The target is chorismate mutase from Pseudomonas. Its binding site is largely helical, a hydrophobic surface bordered by arginines and glutamates, with a loop near the N-terminus at one end.

Target sequence: MSDAYTYPSFLVTLGVSTLHYIPMVESLRAEVLQLRSERANIGLKALSENRSPTGDEVARVRVLNRELVDREPELLVILECLYSALREDMELAKSQA

Starting binder, an 86-residue miniprotein with three helices: PSRRERRRVVRRAQKKYDEIEELGEEVKEVADKDPDKGGELPWEILEKIFEIKQIFADAGPDEDLDEAFSDFLFAALEIILSILIV

All structures and changes in binding described here are computed, and none has been checked by experiment. Each variant is made from, and compared with, the parent sequence, meaning the best design so far.

Does L46F+D71E cost us anything in binding to the target?

Yes, predicted binding drops. In the parent sequence, Leu46 on helix 2 rests against the target's Leu82 and Tyr83, while Asp71 on helix 3 forms a salt bridge with target Arg36. Both edits keep the chemical class and add size, but the variant cannot be placed reliably on the target, so contacts cannot tell us which is responsible.

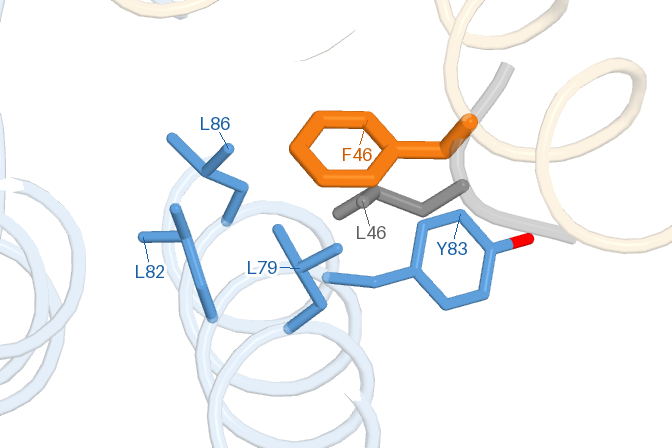
L46F, with the old side chain in gray, the new one in orange, and target Leu79, Leu82, Tyr83 and Leu86 in blue. Each close-up shows one of several predicted models, with close polar atoms joined by dashes; the text counts only contacts that most of the models share.

Can K28E+L84P be regarded as beneficial for engaging the target?

No, it is predicted to be highly detrimental, and no dependable binding pose emerges. Binder Lys28 on helix 1 has no lasting target contact, whereas Leu84 on helix 3 touches target Ile22. Proline disrupts helices, making L84P the likelier cause, though it is not tested alone.

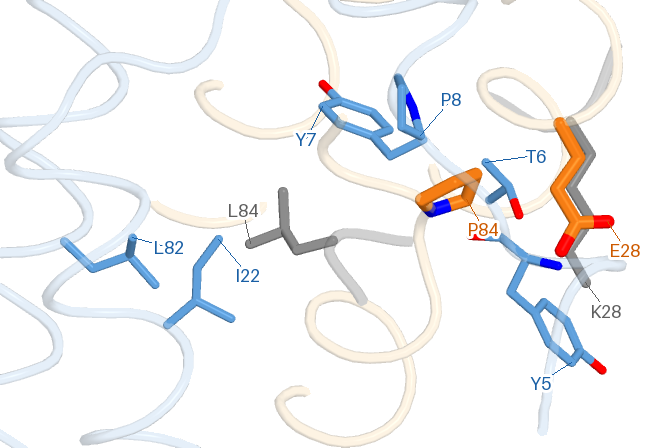
L84P and K28E laid onto the parent sequence's pose, with target Tyr5 to Pro8, Ile22 and Leu82.

Could you tell me whether W43L tends to improve or spoil binding?

It improves predicted binding greatly and becomes the parent sequence. On binder helix 2, Trp43 lies against the target's Tyr83, Leu86 and Met90; leucine keeps these partners and adds Arg87. Binder Glu47 now packs against target Tyr83 and hydrogen-bonds to it, and binder Glu67 gains a salt bridge to target Arg39. The smaller hydrophobic side chain may let the helices settle more snugly.

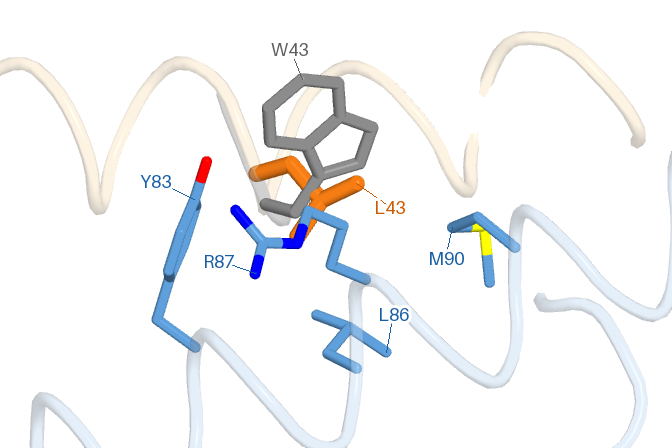
W43L beside target Tyr83, Leu86, Arg87 and Met90.

Would you keep the E40L+I85M variant or drop it?

Drop it; modelled binding suffers. Binder position 40 trades a salt bridge with target Lys94 for a glancing touch on Met90. In the binder's tail, Met85 keeps isoleucine's contact with target Ile22, adds Glu26, and meets Tyr5 through a backbone hydrogen bond instead of packing. Binder Glu67 also loses its bridges to target Arg36 and Arg39, so lost charge pairs may outweigh the gains.

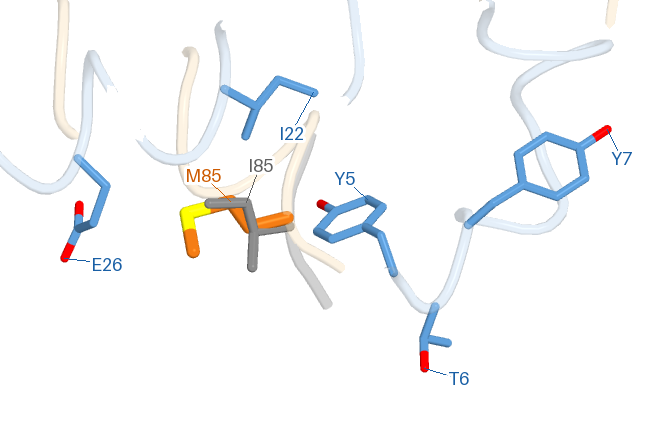
I85M with target Tyr5, Thr6, Tyr7, Ile22 and Glu26.

Hypothetically, would L46Y+L84F make this binder worse or better?

Far worse, according to the prediction. Binder position 46 moves from the target's Leu79 and Tyr83 to Leu82 and Tyr83. Binder Phe84 keeps target Ile22 and adds Tyr7 and Leu86, but its neighbours Ile85 and Val86 lose their respective holds on Ile22 and Tyr7. The rings may crowd the interface, though this pair cannot separate their effects.

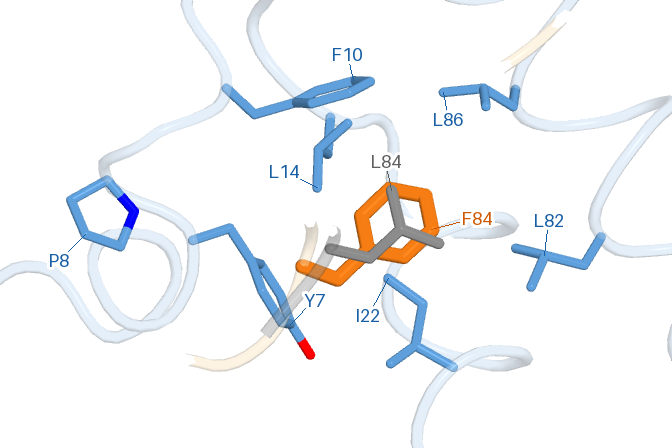
L84F among target Tyr7, Phe10, Ile22, Leu82 and Leu86.

I'm deciding whether to order L46E. Does it bind better or worse than the parent sequence?

Much worse; computed binding falls sharply. Binder Leu46 sits against target Leu79 and Tyr83, and glutamate gives up Leu79 while pairing with Arg87. The pose shifts: binder Leu43 leaves target Tyr83 and Leu86, and binder Glu47 loses its hydrogen bond to Tyr83. A new salt bridge seems poor compensation for disturbing this hydrophobic patch.

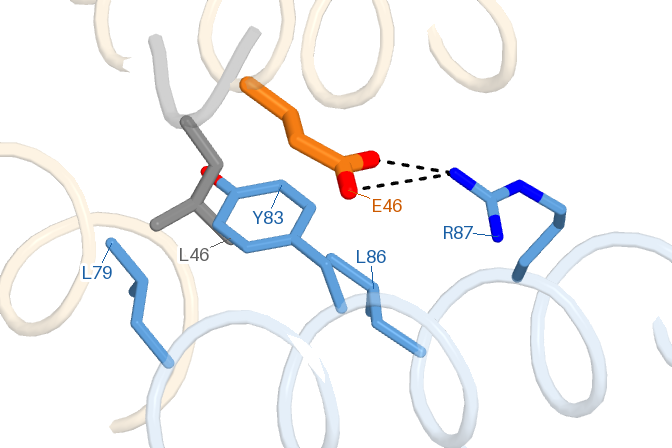
L46E with target Leu79, Tyr83, Leu86 and Arg87.

Does S70E+D71N cost us any binding?

Yes, a great deal in the prediction. Binder Ser70 hydrogen-bonds to target Glu72; glutamate reaches target Arg36 but puts a negative charge beside Glu72. Binder Asn71 reduces aspartate's salt bridge with Arg36 to a hydrogen bond, and binder Glu67 loses its bridges to target Arg36 and Arg39. Repulsion and a disrupted charge network are plausible causes.

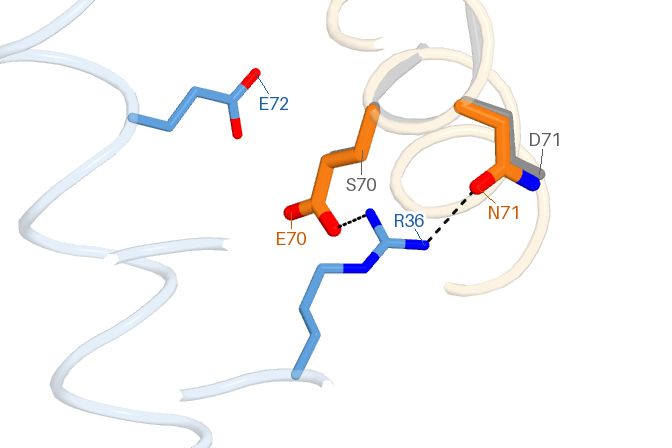
S70E and D71N with target Arg36 and Glu72.

Can L46Y on its own be regarded as beneficial?

No, it is expected to be strongly detrimental. Binder Leu46 nestles against target Leu79 and Tyr83, while the tyrosine variant yields no trustworthy complex to inspect. The spot seems to suit a compact aliphatic side chain. This edit could also account for the loss with L46Y+L84F, leaving the effect of L84F unresolved.

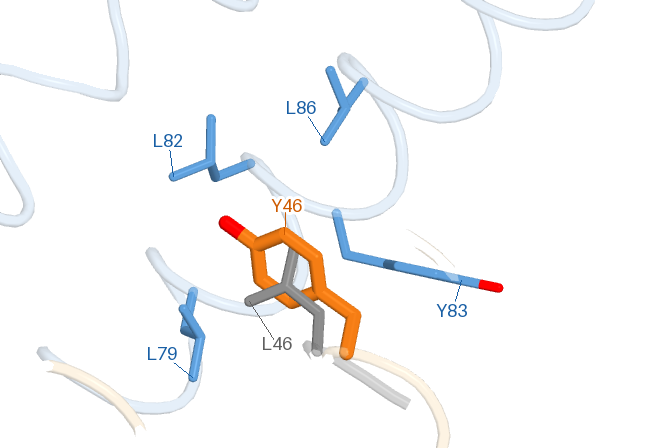
L46Y with target Leu79, Leu82, Tyr83 and Leu86.

Could you let me know whether D71V+F74N tends to improve or spoil binding?

It seems to do neither in the model, so the parent sequence stands. Binder Val71 only grazes target Arg36, losing the salt bridge. Binder Phe74 covers the target's Arg29, Val32, Leu33 and Leu75, whereas asparagine keeps Leu33 and makes a backbone hydrogen bond to Arg29. A new bridge from binder Glu78 to Arg29 may compensate, but the contacts do not fully explain the tolerance.

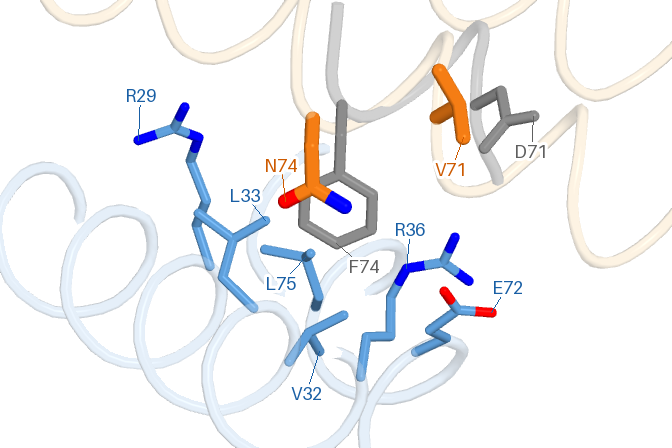
F74N and D71V with target Arg29, Val32, Leu33, Arg36 and Leu75.

Would you keep L84V or drop it?

Drop it; predicted binding suffers badly. Binder position 84 still touches target Ile22, and although binder Val86 loses target Tyr7, other contacts appear, so the size of the loss is not obvious from the interface. Valine is shorter and branches next to the backbone, which may fill the space less well and unsettle the end of helix 3.

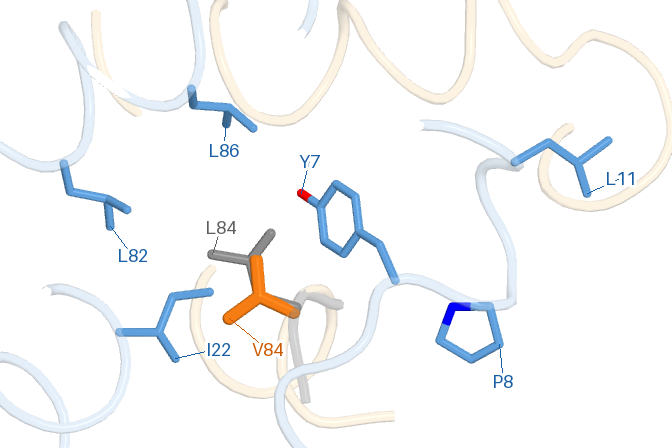
L84V among target Tyr7, Pro8, Ile22, Leu82 and Leu86.

Suppose we made L84W: would binding be worse or better?

Neither, by the computation, and the edit is not carried forward. Binder Trp84 extends beyond target Ile22 to Tyr7, Leu82 and Leu86, while binder Val86 again loses Tyr7. That loss alone is therefore unlikely to explain the valine result. The position appears to accept a larger hydrophobic residue without rewarding it.

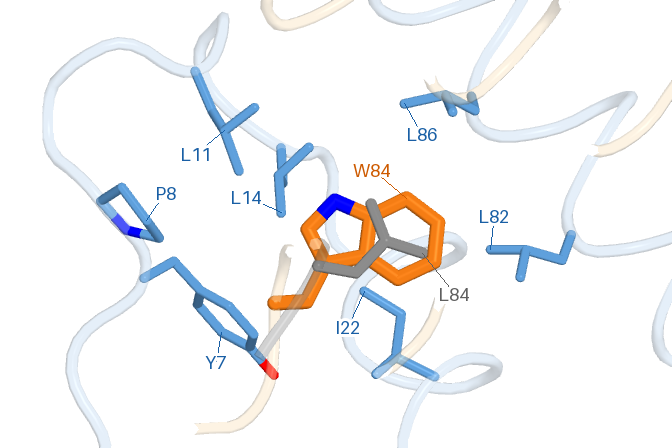
L84W among target Tyr7, Leu14, Ile22, Leu82 and Leu86.

I'm considering ordering F69Y. Does it bind better or worse than the parent sequence?

It is predicted to bind about the same, so Phe69 stays. This helix 3 residue leans on target Leu76, which tyrosine only brushes. Contact with target Glu72 passes from binder Leu73 to Phe74, and the added hydroxyl finds no hydrogen-bond partner on the target.

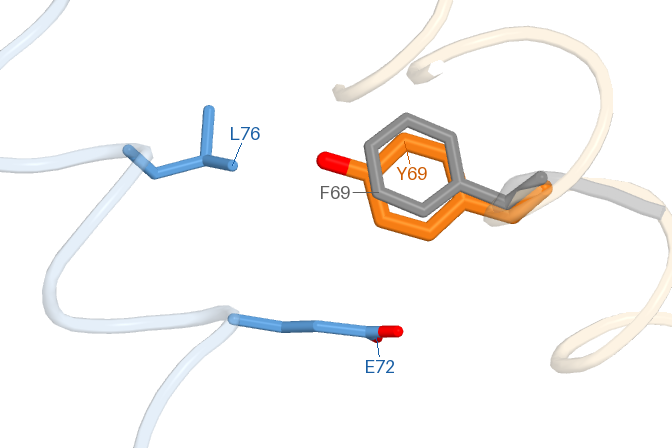
F69Y beside target Glu72 and Leu76.

Does G39I cost us anything in binding?

No cost; modelled binding holds, but without a gain the parent sequence is unchanged. Gly39 on binder helix 2 skims target Leu11 and Met90, and isoleucine makes firmer contact with Met90 alone. There seems to be room for a side chain here, though little need for one.

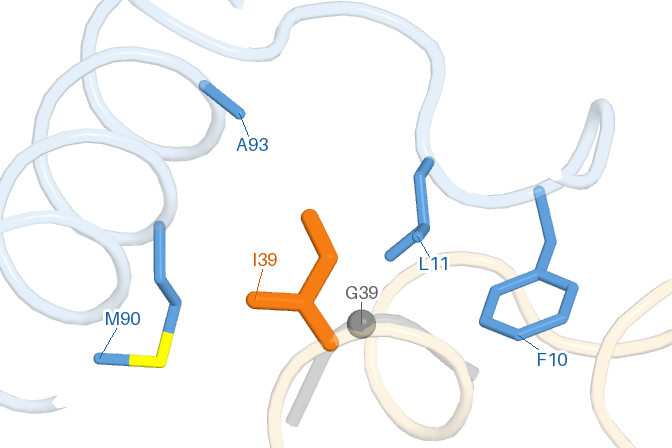
G39I with target Phe10, Leu11, Met90 and Ala93.

Can D36F+E67L be regarded as beneficial for engaging the target?

Yes, it is predicted to be beneficial and becomes the parent sequence. Binder Asp36 has no stable partner, whereas phenylalanine lies against the target's Ala93, Lys94 and Ala97. Binder position 67 exchanges salt bridges with target Arg36 and Arg39 for packing on Asn65 and Val69. The added nonpolar contact may outweigh the costs, which include binder Ser70 losing its hydrogen bond to target Glu72 and binder Asp66 approaching that like charge. Neither edit can be credited separately.

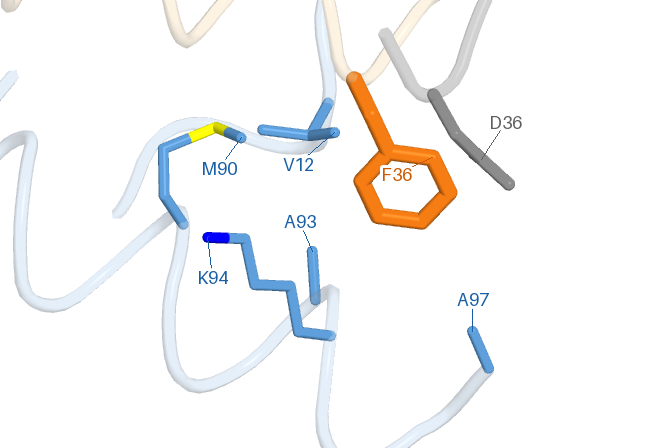
D36F with target Met90, Ala93, Lys94 and Ala97.

I'd appreciate knowing whether P42L+L81M tends to improve or spoil binding.

It improves computed binding, and both edits enter the parent sequence. Binder Pro42 scarcely reaches target Leu86, while leucine packs against it and may also steady helix 2. Binder Met81 keeps leucine's target partners, Val25, Glu26 and Arg29. Binder Pro35 and Phe36 gain contact with target Leu14, although binder Glu40 loses its bridge to target Lys94. The share owed to each edit is unknown.

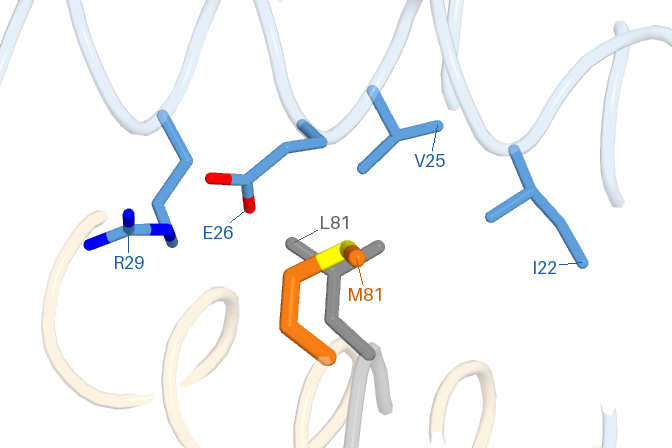
L81M with target Ile22, Val25, Glu26 and Arg29.

Would you keep the L67E+V86P variant or drop it?

Drop it; binding is expected to suffer. Binder Leu67 touches target Asn65, but the restored glutamate finds no steady partner. Binder Val86 contacts target Thr6 and Pro8 and shares a backbone hydrogen bond with Thr6; proline, which lacks an amide hydrogen, retains only the Pro8 contact. Either loss could contribute.

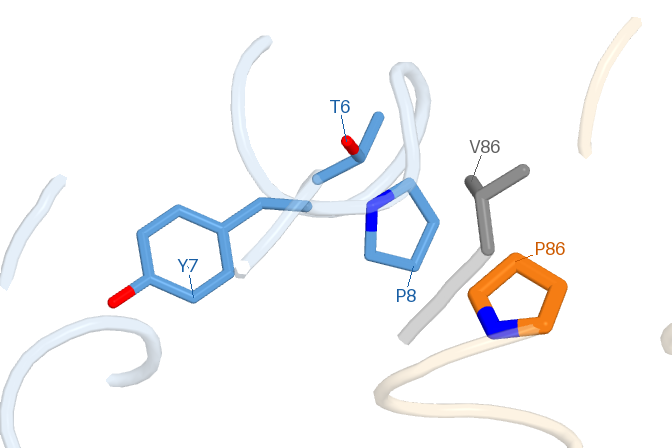
V86P beside target Thr6, Tyr7 and Pro8.

Which design comes out best overall?

The one carrying D36F+P42L+W43L+E67L+L81M, which has a confidently modelled interface and is predicted to bind far better than the start.

Final sequence: PSRRERRRVVRRAQKKYDEIEELGEEVKEVADKDPFKGGELLLEILEKIFEIKQIFADAGPDEDLDLAFSDFLFAALEIIMSILIV

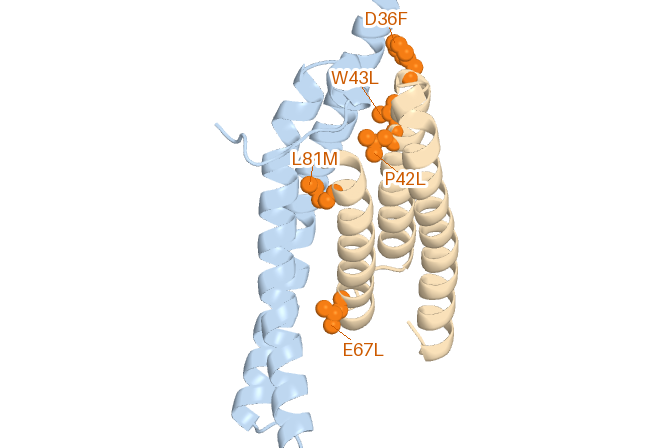
The whole final complex, with the target in pale blue, the binder in pale orange, and side chains that differ from the start as orange spheres.

What does this target want from a binder?

The predictions favor compact aliphatic side chains where binder helix 2 meets the target stretch from Leu79 to Met90. The clearest cases are leucine over tryptophan at 43, and leucine over tyrosine or glutamate at 46. Binder position 84, facing target Ile22, does well with leucine and tolerates tryptophan. Binder Phe36 with Leu67, and Leu42 with Met81, are favored as pairs.

On helix 3, the best-ranked design keeps a small polar Ser70 near target Glu72 and an acidic Asp71 near target Arg36, although Asp71 and Phe74 can be replaced together at little predicted cost. Extra bulk at binder positions 39 and 69 brings no computed gain. The predictions argue against valine at 84 and, less certainly because the edits come in pairs, against glutamate at 70 and proline at 84 or 86.